# Redesigning a nanobody against a NIPSNAP domain protein

The target is a NIPSNAP domain-containing protein from the TACK group.

Target sequence: MLYIFNFNLKEYKVMEYQKFIKENEKTMVEHAPKGWKYMGTYFYVLGFGPYTAAQFWEISDYADFDTFRNHEDPTWLKLMERSMEFGTPEPTPAWLLREAGDTKITEPKKKP

Starting nanobody, numbered sequentially along the chain: EVQLVESGGGLVQAGGSLRLSCVASGIFSIFIYSAWYRQPPGNERDWVATIYMFFIYYADSVKGRFTVSRDNAKNTLYLQMNSLEPEDTATYYCWDAFANIWGQGTLVTVSS

Predicted starting complex, target first:
């Protein structure tokens, strides 16, 4: 599943945020919650609603949200706190997508 | 389905306190990225506070008077409101960015 974290940056903070991501992205990935695969940070050029940026993360199932909620790694928490300083404090909706066209899982027929 | 239910509203005199609760029900954990909003009678919905992971942000009008907390074990988000003023009269809503869902609201009336 693809989790899309939309957010708005404070006026004149786009370049500073891009620098922050460039400098800290590797550390963020190394300290991220288990099961959360970073897919990238993007700035909206033309878009859906009034957002400045989005981060894309891949997860496997809903249990990964419990892992996220309970992730108390000090380096991760400090990076998230610093990241939020670039953004406006009013939240934006996130999106959770699954791949379209997932095929059925075919299992071998069990013999009695 | 995820559902949010607010409670704890009521009539209180100016200078008083109330604690609002927002209880989440559903198949997975939430309140990773959530907010309190309020809608004064005859007005548009205003942002009150945001919780993101362990970080909490407030609108200027409520800083120092309102406190957000979360109990992950109970899937409950709280809004402690102190030093209430007549302008705090509103229907209070919780909102979750992940599920993009609103509660039904709880009415707070602050009398002069």
């Amino acid at each position: 599943m693809l989790y899309i974290f939309n957010f708005n940056l404070k006026e004149y903070k786009v370049m500073e945020y891009q620098k922050f991501i460039k400098e800290n992205e590797k550390t963020m990935v190394e300290h991220a919650p288990k099961g959360w695969k970073y897919m990238g940070t993007y700035f909206y050029v033309l878009g859906f609603g009034p957002y400045t940026a989005a981060q894309f993360w891949e997860i496997s199932d809903y249990a990964d949200f419990d892992t996220f909620r309970n992730h108390e790694d000090p380096t991760w928490l400090k990076l998230m706190e610093r990241s939020m300083e670039f953004g406006t404090p009013e939240p934006t909706p996130a999106w959770l997508l699954r791949e379209a066209g997932d095929t059925k899982i075919t299992e071998p027929k069990k013999k009695p | 389905e995820v559902q949010l239910v607010e409670s704890g509203g009521g009539l209180v005199q100016a200078g008083g306190s109330l604690r609002l609760s927002c209880v989440a029900s559903g198949i997975f954990s939430i309140f990773i990225y959530s907010a309190w909003y309020r809608q004064p009678p005859g007005n548009e919905r205003d942002w009150v506070a945001t919780i993101y992971m362990f970080f909490i942000y407030y609108a200027d009008s409520v800083k120092g008077r309102f406190t957000v907390s979360r109990d992950n074990a109970k899937n409950t988000l709280y809004l402690q409101m102190n030093s209430l003023e007549p302008e705090d009269t509103a229907t209070y809503y919780c909102w979750d960015a992940f599920a993009n869902i609103w509660g039904q609201g709880t009415l707070v009336t602050v009398s002069s």

Every structure and outcome here reflects a computed prediction of the interface, not a laboratory measurement.

Trial 1. The nanobody takes F to Y at position 55 and W to I at position 95. Set against the starting design, our first reference, its predicted binding is inferior. Binder F55 originally rests on target L77, M80 and E81, and binder W95 on target P91, T92 and P93. The variant has no reliable pose, so the cause is uncertain, and neither replacement is kept.

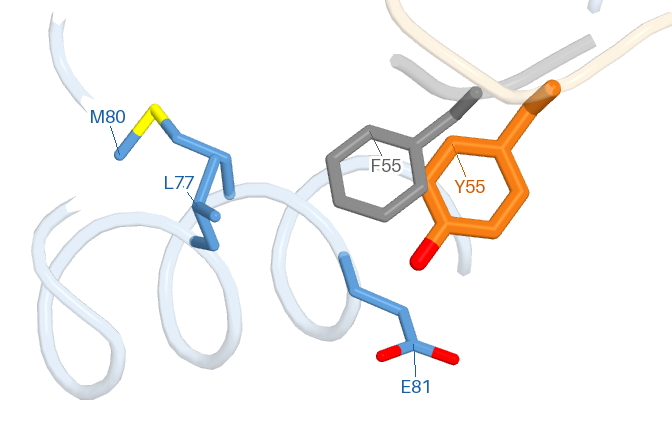
F to Y at position 55 is shown by target L77, M80 and E81, with the old side chain gray, the new one orange and target residues blue. These views use one predicted model apiece and draw its polar contacts as dashes; only those that persist from model to model count as bonds in the text.

Trial 2. Together, F to T at position 28 and S to G at position 29 appear neutral for predicted binding. Position 28 trades packing against target Y62 for a hydrogen bond to target D66, which the new glycine's backbone also bonds to. The polar gains may offset the lost aromatic contact. The reference stands.

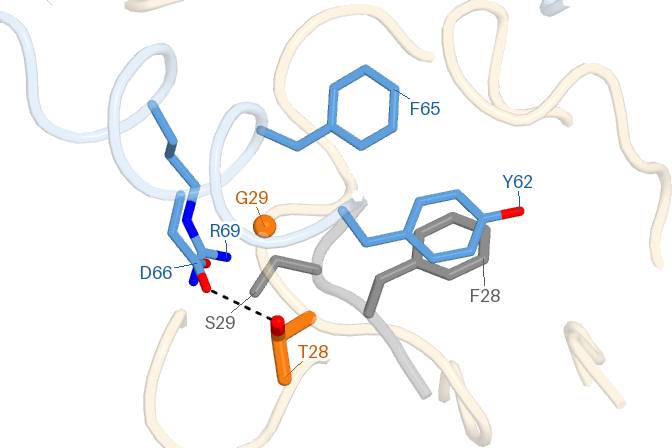
F to T at position 28 and S to G at position 29 appear with target Y62, F65, D66 and R69.

Trial 3. With A to V at position 35 and Y to R at position 57 in place, predicted binding falls sharply. In the reference, binder A35 sits against target P91, and binder Y57 against target M84 and P89. Crowding by valine or a charge beside nonpolar residues could be responsible, but no dependable pose emerges to settle it. Both are dropped.

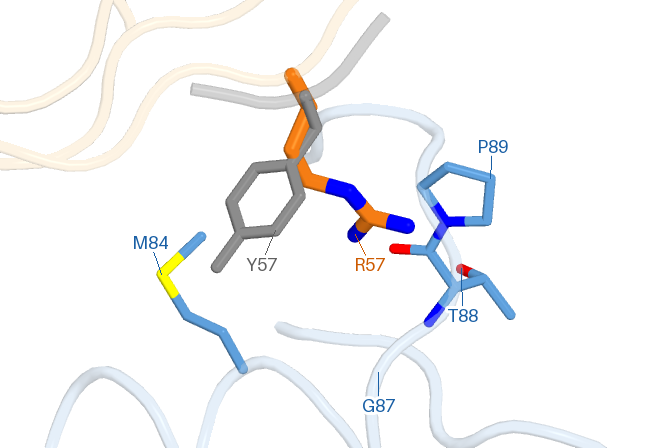
Y to R at position 57 appears with target M84, G87, T88 and P89.

Trial 4. Once S to V at position 29 and F to Y at position 55 are in the sequence, affinity is expected to be lower. The variant cannot be placed confidently on the target and is discarded. Tyrosine 55 now features in two setbacks, suggesting that its hydroxyl is unwelcome near target L77 and M80, though neither trial isolates it.

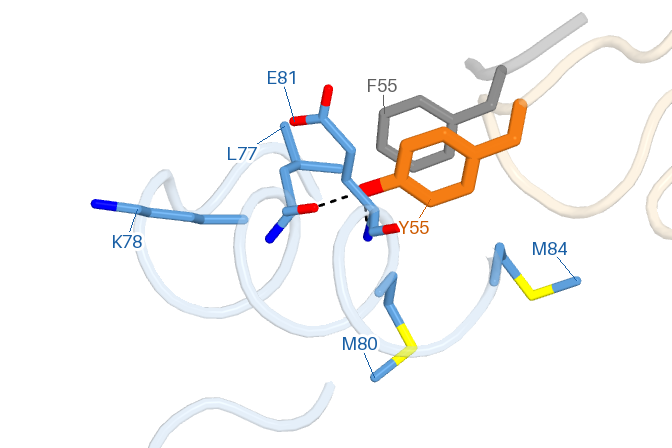
F to Y at position 55 is drawn with target L77, K78, M80, E81 and M84.

Trial 5. The variant with I to F at position 30 is predicted to bind about as strongly as the reference. Binder I30 holds target R69 through a backbone hydrogen bond, whereas the phenylalanine only grazes that residue. The ring finds no substantial packing and is not adopted.

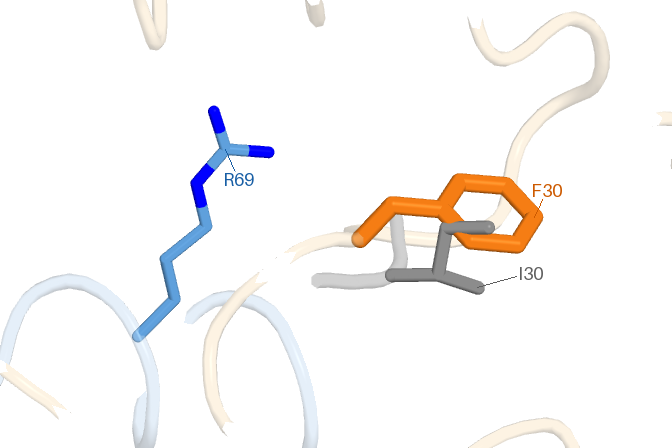
I to F at position 30 is shown beside target R69.

Trial 6. A variant with Y to F at position 52 and F to L at position 98 may well bind more tightly, according to the prediction. Position 52 keeps target M84 but loses F5, while position 98 keeps target Y3 and F65 but loses L96. These contacts do not explain the gain, although shedding a hydroxyl in nonpolar surroundings could help. Both replacements enter the reference.

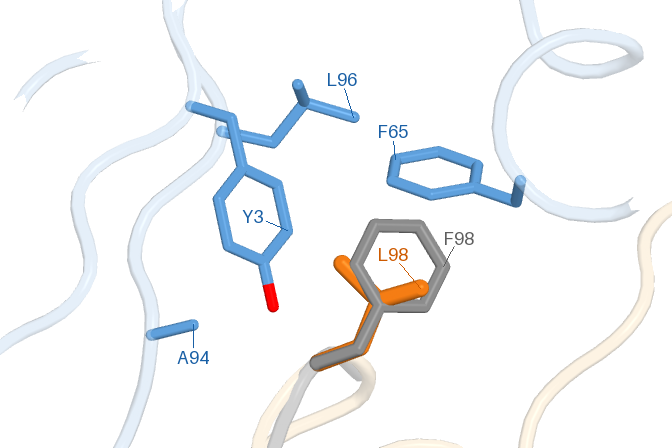
F to L at position 98 appears with target Y3, F65, A94 and L96.

Trial 7. When F to R at position 54 is set against the new reference, computed binding is indistinguishable. Arginine forms a salt bridge with target E72 and still leans on target L77. The cost of pulling water away from the charges may cancel their attraction. Phenylalanine stays.

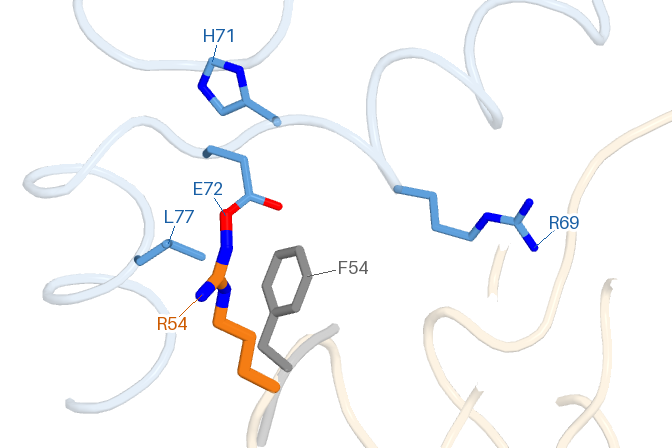
F to R at position 54 is drawn with target R69, H71, E72 and L77.

Trial 8. The pairing of S to G at position 29 and F to L at position 55 appears neutral for modelled binding. Position 29 only brushes the target either way. Leucine retains target E81 but gives up L77 and M80, and binder M53 also loses target M80. Some packing on this helix seems dispensable, but the reference is unchanged.

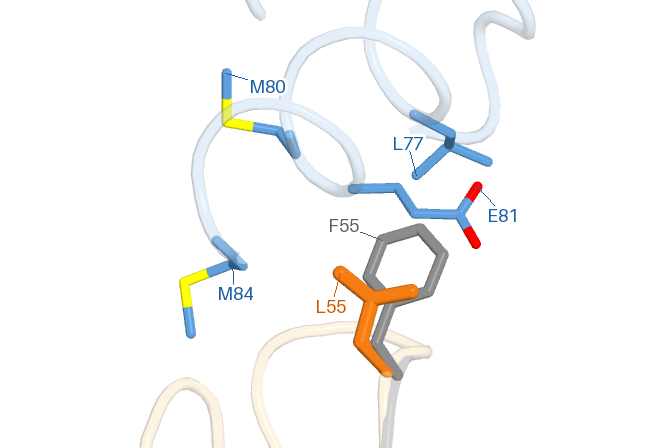
F to L at position 55 appears with target L77, M80, E81 and M84.

Trial 9. With A to T at position 99 in place, predicted binding stays level. Neither residue touches the target consistently, which probably explains the indifference. Elsewhere, binder S29 gains contact with target D66, and binder Y57 with target P89, to no evident benefit. Alanine remains.

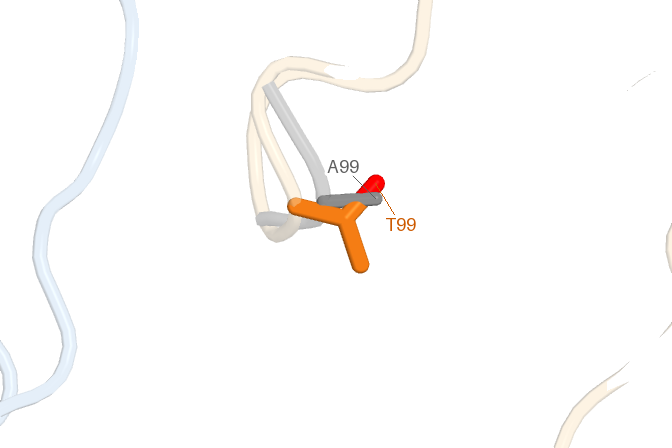
A to T at position 99 is shown with no target residue close enough to draw.

Trial 10. Once A to H at position 97 is in the sequence, predicted affinity is higher. Histidine preserves the backbone-to-backbone hydrogen bond with target A94. It gives up alanine's contact with target P93, but packs against A94 and hydrogen bonds to target Y3. A ring that can both pack and bond plausibly accounts for the gain, perhaps helped by binder Y33 and F52 reaching target M84 and F5, respectively. This becomes the reference.

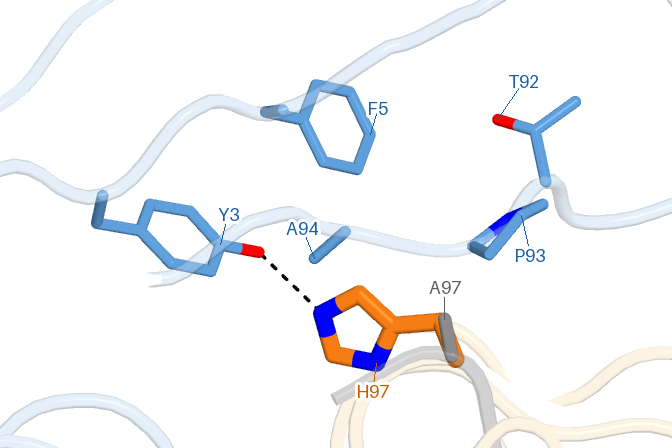
A to H at position 97 is drawn with target Y3, F5, T92, P93 and A94.

Trial 11. A variant carrying I to K at position 32 and W to F at position 95 is compared with the reference, and its predicted binding is far inferior. Binder I32 lies against target F65, F68 and R69, where lysine would face two nonpolar rings and a like charge. A smaller ring at 95 could also cover less of target P91 to P93. Without a trustworthy pose, both explanations are conjecture. The pair is rejected.

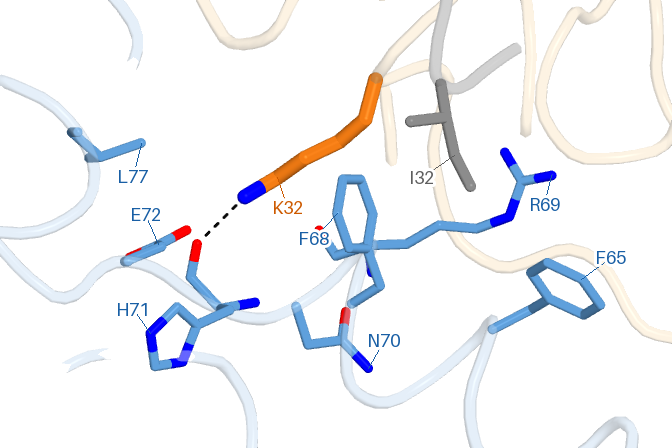
I to K at position 32 appears with target residues including F65, F68 and R69.

Trial 12. Combining S to R at position 29 with L to G at position 98 appears to compromise predicted binding. Binder S29 now hydrogen bonds to target D66 and R69; arginine loses those bonds and puts its positive charge close to R69. Glycine abandons the packing against target Y3 and F65. Either change could hurt, and neither is kept.

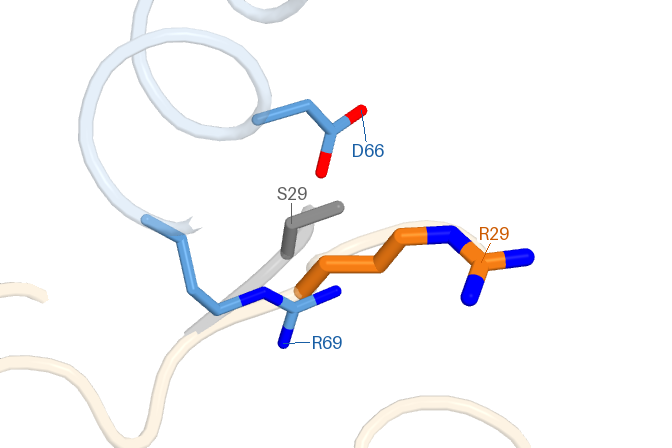
S to R at position 29 is shown beside target D66 and R69.

Trial 13. With only S to G at position 29 in place, modelled binding holds steady. One backbone hydrogen bond to target D66 replaces serine's bonds to D66 and R69, suggesting that the serine side chain contributes little. The reference stands.

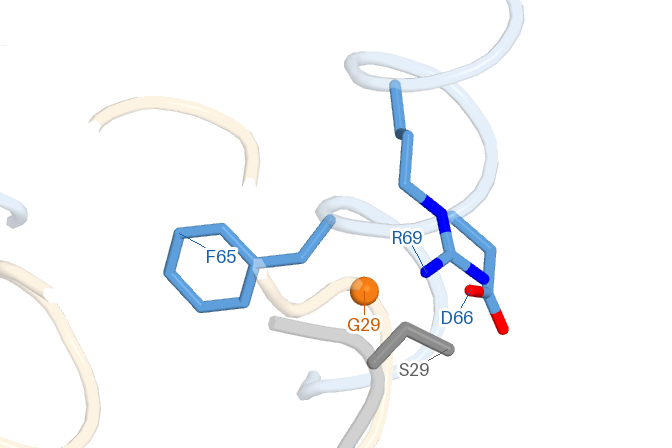
S to G at position 29 appears with target F65, D66 and R69.

Trial 14. Once F to V at position 52 and F to Y at position 54 are introduced, affinity is expected to be much lower. Valine reaches only target M84, where phenylalanine also covers F5 and M80, and binder Y37 loses its hydrogen bond to target E90. Tyrosine adds hydrogen bonds to target E72 and the R69 backbone, but lost hydrophobic packing may outweigh them. Both are discarded.

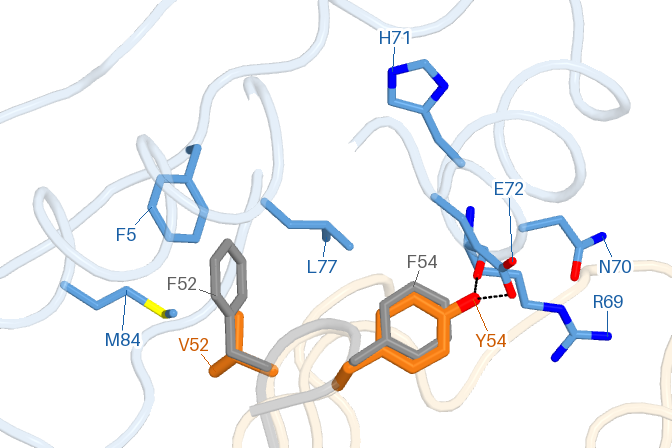
F to V at position 52 and F to Y at position 54 appear with target residues including F5, R69, E72, L77 and M84.

Trial 15. The variant with S to L at position 29 and Y to Q at position 57 is computed to bind about as strongly as the reference. Leucine makes no lasting contact, but binder I30 settles against target F65, D66 and R69, perhaps compensating. Glutamine maintains contact with target M84 and adds P89, so a ring seems optional at 57. Neither is carried forward.

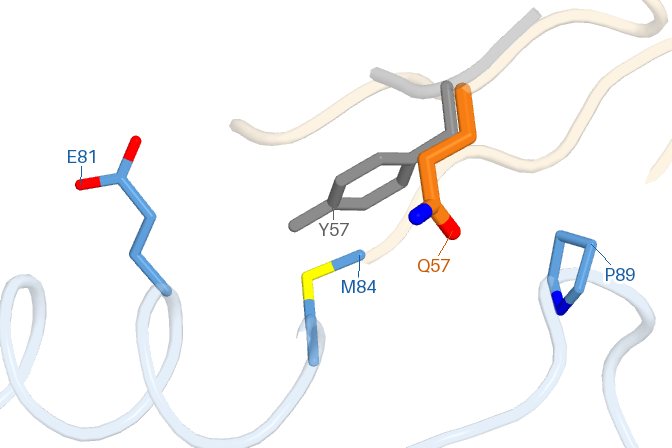
Y to Q at position 57 is drawn with target E81, M84 and P89.

Trial 16. A variant with Y to H at position 57 and L to Y at position 98 may well bind far less tightly, the prediction suggests. Histidine only skims target M84, while tyrosine meets target L96 instead of Y3 and F65. The bond between binder Y37 and target E90 also disappears. Poorer packing at either replaced position could be responsible, and the reference stays.

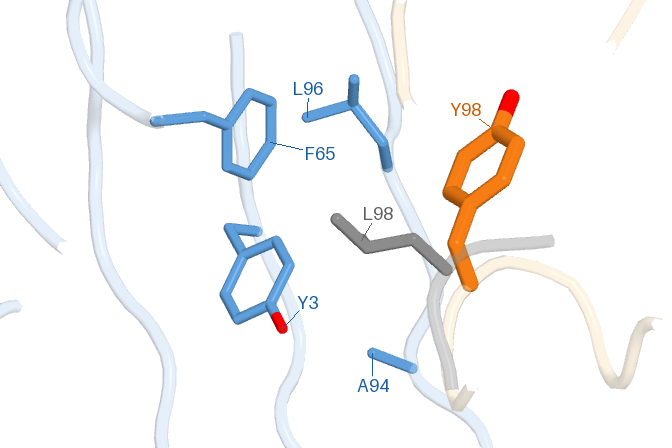
L to Y at position 98 appears with target Y3, F65, A94 and L96.

Trial 17. The replacement I to F at position 30 is set against the current reference, and predicted binding is indistinguishable. This time the ring lies against target Y62, F65, D66 and R69, and the backbone bond to R69 survives. However, binder S29 loses both its hydrogen bonds, possibly cancelling the benefit. Isoleucine is retained.

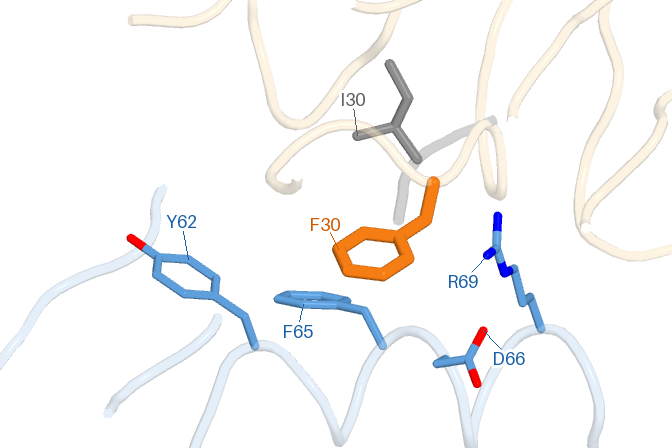
I to F at position 30 is drawn with target Y62, F65, D66 and R69.

Trial 18. Together, F to S at position 28 and I to W at position 32 appear to boost predicted binding. Position 28 exchanges packing against target Y62 for a backbone hydrogen bond, and binder S29 takes up that packing. Tryptophan meets target F65, F68 and R69 just as isoleucine does, but its broad ring may cover them better. Although hydrogen bonds from binder S29 to target R69 and binder Y37 to target E90 are lost, the pair joins the reference.

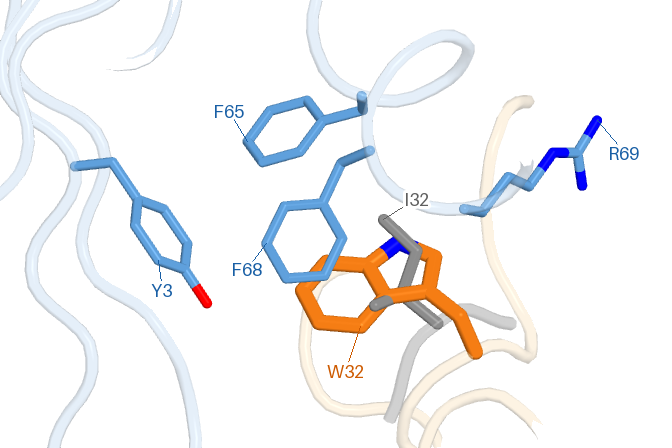
I to W at position 32 appears with target Y3, F65, F68 and R69.

The best design combines the replacements from trials 6, 10 and 18. Its modelled interface is confident, and it is predicted to bind far better than the starting nanobody.

Final sequence: EVQLVESGGGLVQAGGSLRLSCVASGISSIFWYSAWYRQPPGNERDWVATIFMFFIYYADSVKGRFTVSRDNAKNTLYLQMNSLEPEDTATYYCWDHLANIWGQGTLVTVSS

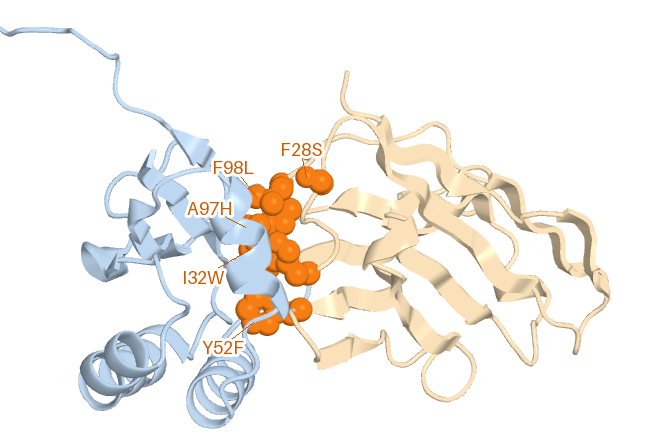
The final complex shows the target in pale blue and the binder in pale orange, with side chains that differ from the start as orange spheres.

The predictions favor hydrophobic coverage of this target's aromatic and methionine side chains. That means tryptophan at binder position 32 against target F65, F68 and R69, phenylalanine at 52 against target F5, M80 and M84, and leucine at 98 against target F65. Each arrives as half of a pair, as does serine at 28, so individual credit is uncertain. The one isolated gain is histidine at 97, which bonds to target Y3 while keeping the backbone link to target A94. Binder Y33, A35, T50 and W95 meet the target loop around P91 and seem worth preserving.

Binder positions 29, 30, 54 and 99 tolerate some variety, but extra contacts there bring no clear predicted gain. Judging from paired replacements, the predictions disfavor positive charge at 29, 32 or 57, smaller side chains at 52 or 95, valine at 35, tyrosine at 55, histidine at 57, and glycine or tyrosine at 98. They favor adding polar contacts while the surrounding hydrophobic packing stays largely intact.